# Mutating a minibinder against D,D-heptose 1,7-bisphosphate phosphatase

Let's begin with a phenylalanine. It sat on a helix of our target, D,D-heptose 1,7-bisphosphate phosphatase from Bacteroidales, in a site bordered by prolines, lysines and aspartates. A 76-residue minibinder laid two helices across that site. Every structure and binding effect you'll meet here was computed, and none was measured.

The target sequence, possibly one domain of the enzyme: MDWKNIINDDWTLFLDRDGVINVRIIDGYVTKIEEFEFLPNVIEAFKIFKNKFKRIIVVTNQQGVGKGLMKNEDVEKVHEFMIQEIKSNDGNIDKVYFCPQLKSETDNYRKPSPKMAFFAKNDFPEIDFSKSIMIGDMNSDVEFGINAGMKTIFVGDNELKVNPDDKFNSLYDFAKTL

The starting binder: NDSGDPNSPGSKARRAELSEKIRELLKEFNVMSKEYARRLKEAGEEDIERVKEDNKKKLEAFEERYYVLYRKRAAA

Backbone model:
């Protein structure tokens, strides 16, 4: 009930990629298009999101680049594929930001740092974080949202150690409430 | 900033205080964002680039203030 009254067409949706949009690779990374698999009904979720949100932004940590397992260009090709599949099916993504850095790097901008939200704000000045939602499947995603002053939604069944504003089994389960 | 127990009541209280300061700073940022949107809408063609550049500087200054608090909280 409250979610329908709060969310309007001037709101921004921020999404994690792995474990939210695509199947997470256990102990590995998506390094090429062939390894990218949409989670169930994500394409249908994006059709709903296009009609509900002014901006749809993806923010993702991609430590595989820092580990030398792939290049920036490899990540970009995967993202181009993801965006094109979503757009070809009546969905939208306005921009994807990724952090290629290792956890161990000083001054890295990995989530839970809200730096990628600030990147998005610079590119889309109308973004109001108090009218934004961060959705993720990890504690660092919920922390990212809290650190940026957003509403937070957790999806999936990973162990939570922080308090999101709401939880769903999947991205599509959230989308159905809109 | 001390290497003491991160779960001590003192460390938790300091992190809570810094979190509140961050929330107040984010409110200031939201006001800044609305001001920028208004200035862009009102700007003449010859002023648009100056308004964008002014906003870029304000965002950089805000982020610097934000990360001072963010790093202090991480160290607490």

That phenylalanine was the target's Phe118. Each variant was made from the running best and compared with it. Mutations always belong to the binder, and the residues they contact belong to the target.

## N30Q

Asn30, on the binder's first helix, only grazed Asp128, Phe129 and Ser130. The N30Q variant's predicted affinity for the target was maintained. The longer glutamine hydrogen-bonded to Lys121 and rested against Asp128, but exposed polar contacts compete with water, which may explain the lack of gain. The starting design remained the running best.

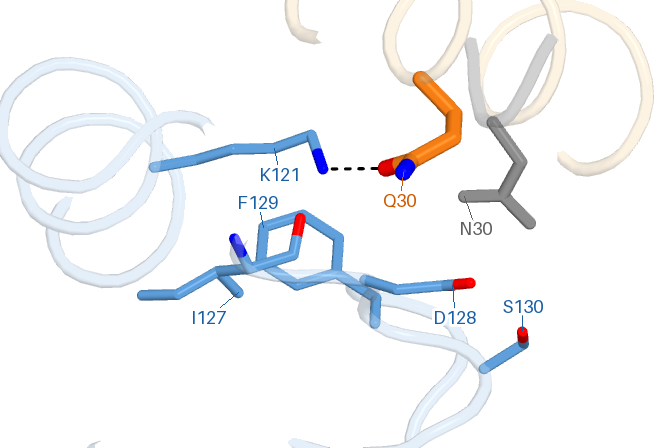
N30Q near Lys121, Asp128 and Ser130, with the old side chain gray, the new one orange and target residues blue. The close-ups each come from a single predicted structure, whose polar contacts are dashed; the text follows the consensus of the predictions, so the two can differ.

## L26F

A turn earlier, Leu26 nestled against the target's Ala148. The prediction for L26F was strongly unfavorable. No reliable binding arrangement emerged, perhaps because a rigid ring could not fit where leucine had. Leucine stayed.

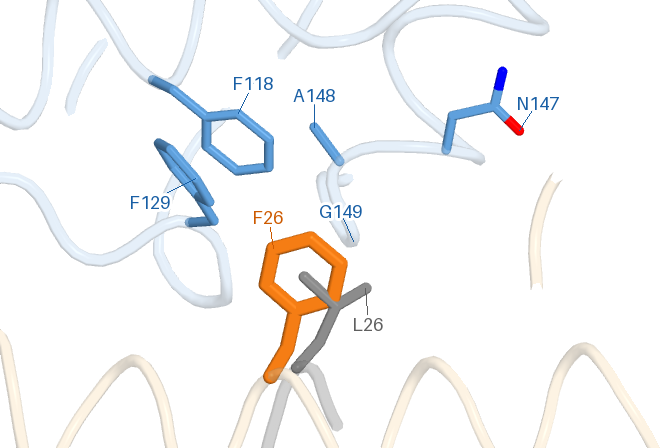
L26F with the target's Phe118, Phe129 and Ala148.

## R73Q

Now cross to the second helix, where Arg73 hydrogen-bonded to Asn147. Here's my read on R73Q: probably a large loss in predicted affinity. The binder's position became uncertain. Glutamine can donate hydrogen bonds too, but it may have lacked arginine's reach or charge, and it was dropped.

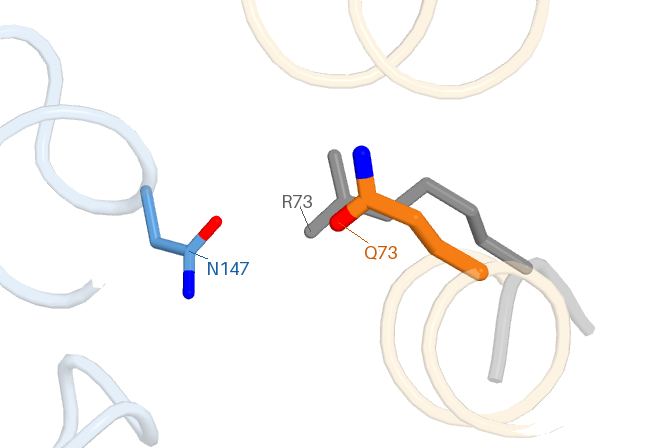
R73Q beside the target's Asn147.

## Y36S, E63A and R71K

Tyr36 lay against Pro125. Glu63 formed a salt bridge with Lys115 and touched Phe118, while Arg71 formed a salt bridge with Asp107. In terms of predicted binding, this trio was a long step backward from the running best. The complex was poorly defined. Shortening all three side chains may have weakened several anchors at once, though I can't single one out. None was kept.

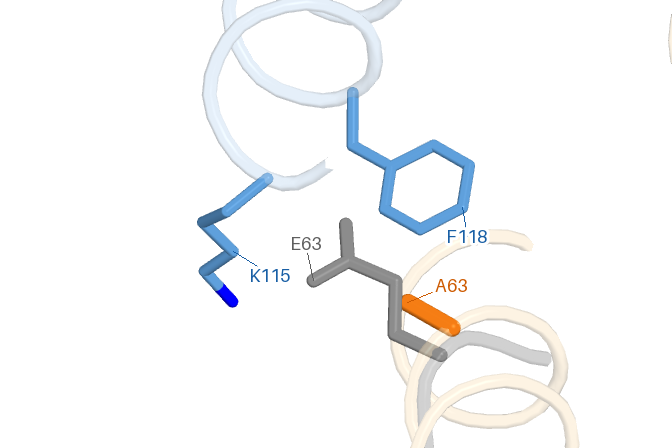
E63A with Lys115 and Phe118, the variant overlaid on the earlier design's pose.

## N30R

Back to Asn30 and its faint contact with the loop from Asp128 to Ser130. The N30R variant's predicted affinity was essentially unchanged. Arginine leaned on Ser130 without forming a salt bridge to Asp128, and the binder's Phe29 picked up Phe118. Apparently there was room for a long, flexible side chain but little reward, so the running best stood.

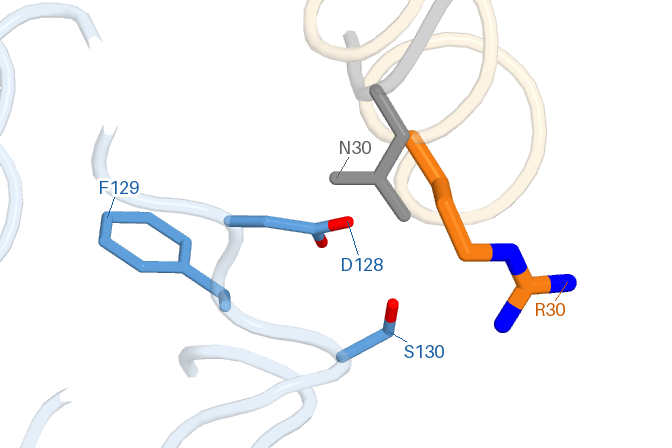
N30R alongside Asp128, Phe129 and Ser130.

## Y70M

Tyr70, on the second helix, hydrogen-bonded to the backbone of Ser113 and lay against Ser113, Pro114 and Asn147. The prediction for Y70M was unfavorable. Methionine retained only the Asn147 contact, and the binder's Tyr67 lost its bond to the Lys115 backbone. New first-helix contacts with Phe118 and Lys121 did not compensate. Tyrosine's ring and hydroxyl probably suited this spot together, and tyrosine stayed.

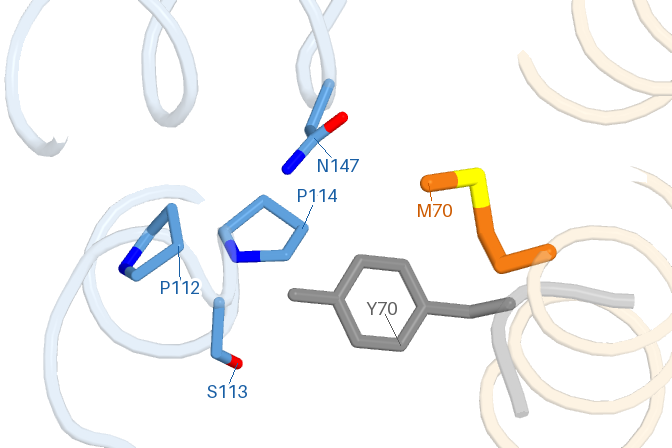
Y70M with Ser113, Pro114 and Asn147.

## Y67F

Tyr67 rested on Pro114, Lys115 and Phe118, and hydrogen-bonded to Ser113 and the Lys115 backbone. My read on Y67F: probably a gain in predicted affinity. Phenylalanine gave up the hydrogen bonds but kept the packing. Elsewhere, the binder's Lys34 gained a salt bridge to Asp128 and a hydrogen bond to Ser130.

Why might losing hydrogen bonds help? A hydroxyl must shed water to enter an interface, and these bonds may not have repaid that cost. This variant became the running best.

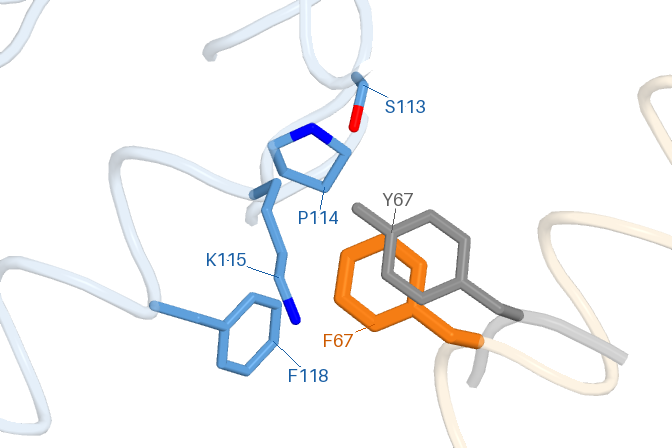
Y67F among Ser113, Pro114, Lys115 and Phe118.

## R73Y

Arg73 still made its hydrogen bond to Asn147. In terms of predicted binding, R73Y fell far behind the running best. Tyrosine hardly reached Asn147, and the binder's Asn30 and Lys34 lost contact with Ser130. As with glutamine, a neutral replacement seemed unable to do the job of arginine's long, charged side chain. Arginine stayed.

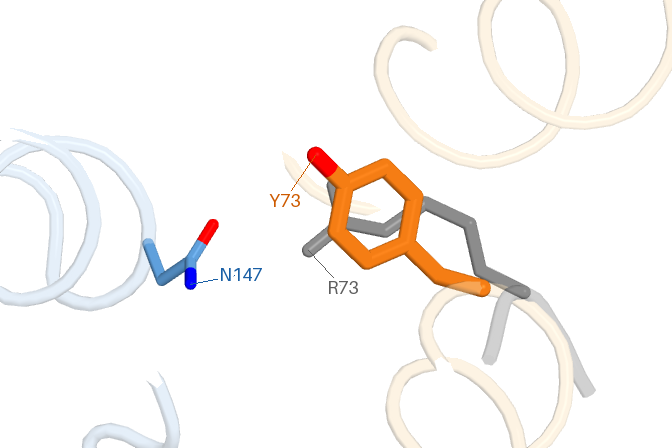
R73Y next to the target's Asn147.

## L26Y, F67D and R73H

Here Leu26 touched Ala148, Phe67 covered Pro114, Lys115 and Phe118, and Arg73 bonded to Asn147. This variant's predicted affinity decreased sharply, and it had no dependable placement on the target. Crowding at 26, a charge against nonpolar surface at 67 and shorter reach at 73 were all plausible causes. The set was discarded.

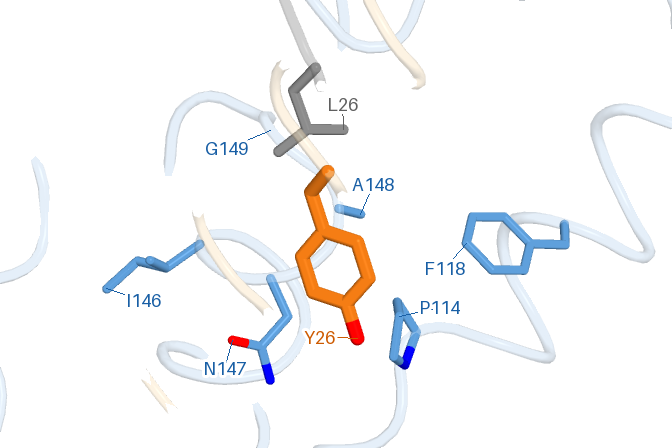
L26Y with Phe118, Asn147 and Ala148.

## F29L, Y36W and Y66K

These mutations replaced three of the binder's aromatic rings. Phe29 contacted Phe118, Lys121 and Phe129, and Tyr36 met Pro125. Tyr66 lay on Pro114 and Phe118 while hydrogen-bonding to the Asn147 backbone. The computed effect was very unfavorable, with no convincing complex. The close fit around Phe118 may have been disrupted, but the individual effects could not be separated. All three original residues stayed.

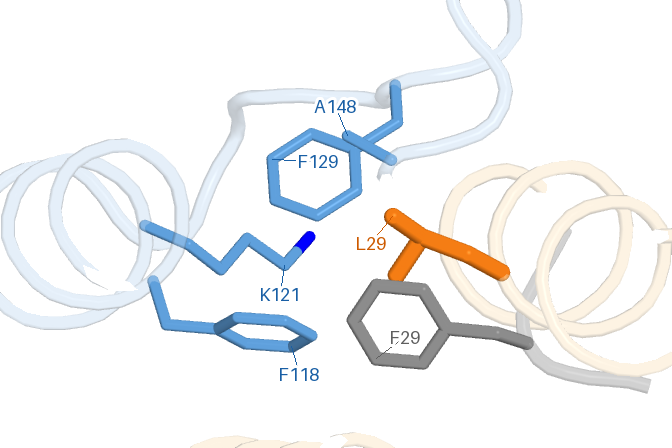
F29L with Phe118, Lys121 and Phe129, the variant overlaid on the earlier design's pose.

## F67T

Recall that Phe67 spanned Pro114, Lys115 and Phe118. Here's my read on F67T: probably a steep loss in predicted affinity. The model could not settle on how this binder sat. Threonine is small, polar and a poor helix former, and it likely left uncovered the surface that either aromatic ring had filled. Phenylalanine was retained.

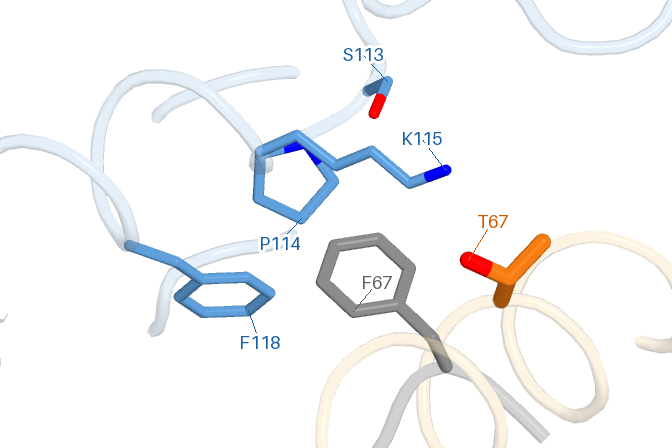
F67T with Pro114, Lys115 and Phe118.

## N30H, N55I and F67Q

In the running best, Asn30 touched Ser130, Asn55 on the second helix brushed Pro125, and Phe67 sat against Pro114, Lys115 and Phe118. For predicted binding, this combination was a major step backward, and it yielded no trustworthy arrangement. Losing the ring at 67 would fit the threonine result, although the other mutations could have contributed. Nothing was carried forward.

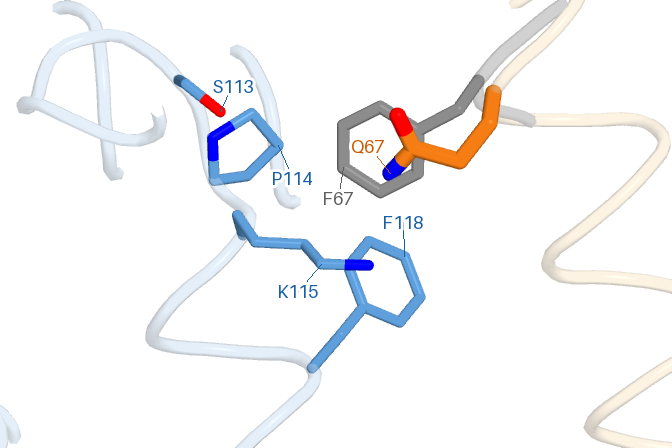
F67Q with Pro114, Lys115 and Phe118, the variant overlaid on the earlier design's pose.

## N30Y

This variant changed only Asn30, the residue resting on Ser130. The N30Y variant's predicted affinity fell steeply, and its position on the target was unresolved. Since arginine had been tolerated, albeit in the starting design, I suspect the ring's rigid bulk more than its length. Asparagine stayed.

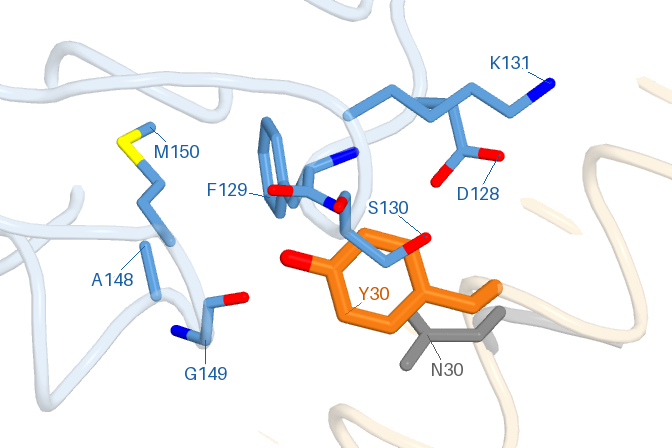
N30Y near Asp128, Phe129 and Ser130, the variant overlaid on the earlier design's pose.

## N30Q, E63K and R73F

Asn30 met Ser130, Glu63 paired with Lys115 and touched Phe118, and Arg73 bonded to Asn147. The prediction for these mutations together was strongly unfavorable, with no clear binding mode. N30Q alone had been neutral earlier, so suspicion fell on placing a lysine near the target's Lys115 and on losing Arg73. The running best was unchanged.

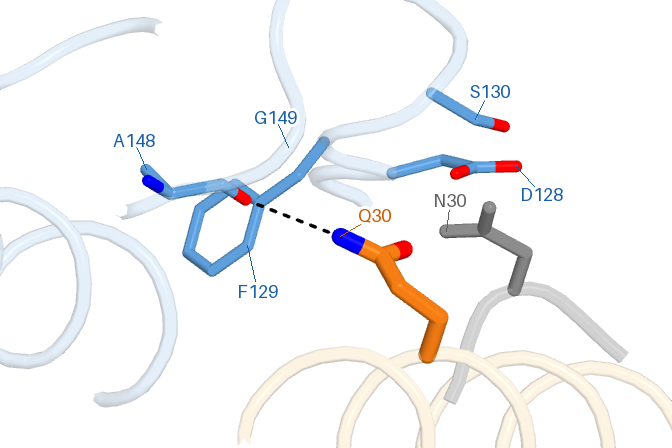
N30Q with Asp128, Phe129 and Ser130.

## N30D

Aspartate has nearly the shape of Asn30, which lay against Ser130, but carries a negative charge. My read on N30D: probably a large loss in predicted affinity. It formed a salt bridge with Lys121, yet also sat close to the like-charged Asp128. The binder's Ser33 lost its bond to Lys121, and Lys34 lost Asp128 and Ser130, while Asn55 and Leu59 gained contacts with Asn122. Repulsion and the resulting shift may have outweighed the new salt bridge. The mutation was dropped.

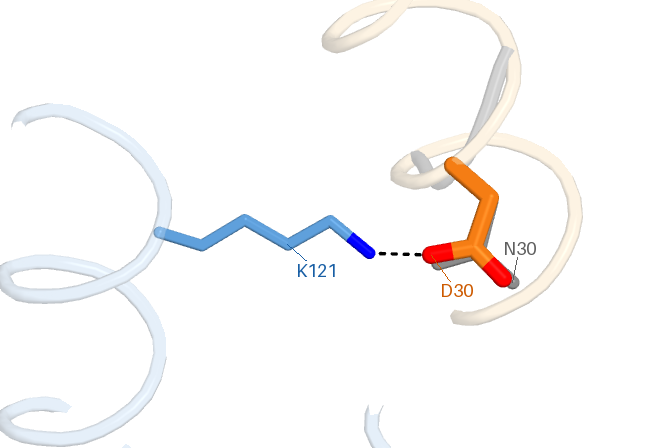
N30D beside Lys121, with the old binder overlaid on the new pose.

## L59F

Leu59, on the second helix, leaned against Lys121. In terms of predicted binding, L59F was an improvement over the running best. The ring settled against Asn122. The binder's Leu26 gained Phe118 and Phe129, and Asn30 hydrogen-bonded to Lys121, though contacts with Ser130 and Tyr70's packing against Ser113 were lost. The larger side chain may have seated the helices more snugly around Phe118. This became the running best, carrying Y67F with it.

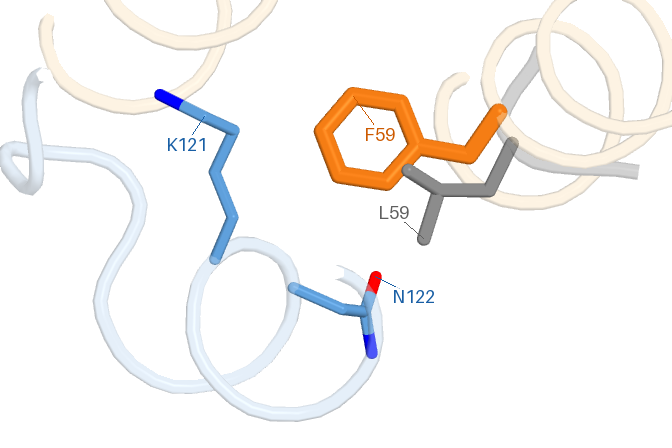
L59F with Lys121 and Asn122, the old binder overlaid on the new pose.

## I22M, N30Q and E63L

Ile22, on the first helix, only skimmed Asn147. Asn30 now touched Asp128 and hydrogen-bonded to it, to Lys121 and to the Phe129 backbone. Glu63 lay against Lys115 and Phe118, keeping its salt bridge to the lysine. This variant's predicted affinity for the target increased.

Met22 made no consistent contact. Gln30 bonded to Lys121 and rested on Asp128, while Leu63 touched Phe118 and gave up the salt bridge. The binder's Phe59 gained Phe118 and Phe119, and Asn55 bonded to Asn122. Meanwhile Leu26 lost Phe129, and Ser33 lost its hydrogen bonds. A more continuous nonpolar surface around Phe118 could explain the gain, but no single mutation can take the credit. All three were kept.

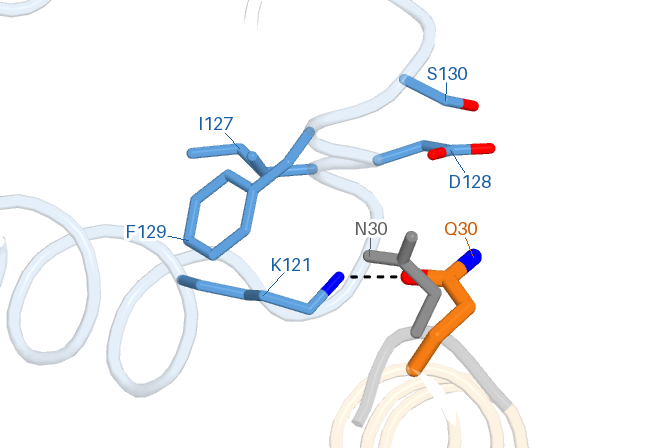
N30Q with Lys121, Asp128, Phe129 and Ser130.

## What this target wants from a binder

That last variant was the overall best, carrying I22M, N30Q, L59F, E63L and Y67F. It was predicted to bind far better than the start, with a confidently modelled interface.

The final binder: NDSGDPNSPGSKARRAELSEKMRELLKEFQVMSKEYARRLKEAGEEDIERVKEDNKKKFEAFLERYFVLYRKRAAA

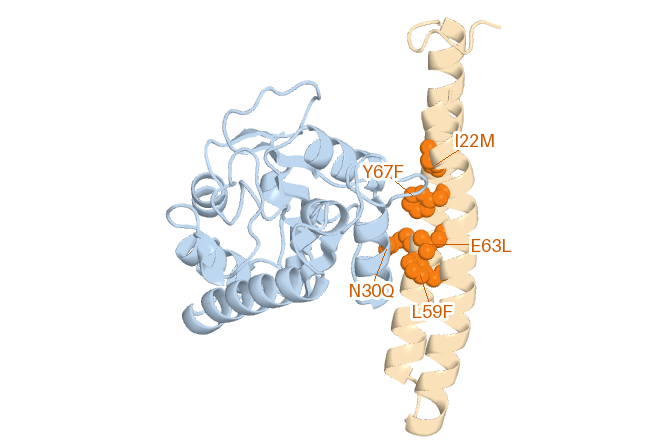
The whole final complex, with the target pale blue, the binder pale orange and side chains that differ from the start as orange spheres.

So what should you take home? The predictions favored surrounding the target's Phe118 with nonpolar and aromatic side chains: the binder's Leu26, Phe29, Phe59, Phe62, Leu63, Tyr66 and Phe67. Single mutations supported leucine over phenylalanine at 26, phenylalanine over leucine at 59, and an aromatic ring at 67, preferably without the hydroxyl.

Around that core, they favored Tyr70 against Ser113 and Pro114, and Arg73 reaching Asn147. The binder's Arg71 kept its salt bridge to Asp107 and Tyr36 stayed against Pro125, though neither was tested alone. At position 30, asparagine, glutamine and arginine were all tolerated.

The predictions argued against a ring at 26, a small polar residue at 67, methionine at 70, neutral replacements for Arg73, and tyrosine or a negative charge at 30. Extra hydrogen bonds or salt bridges did not reliably raise predicted affinity, and the favored designs gave some up while keeping Phe118 closely covered.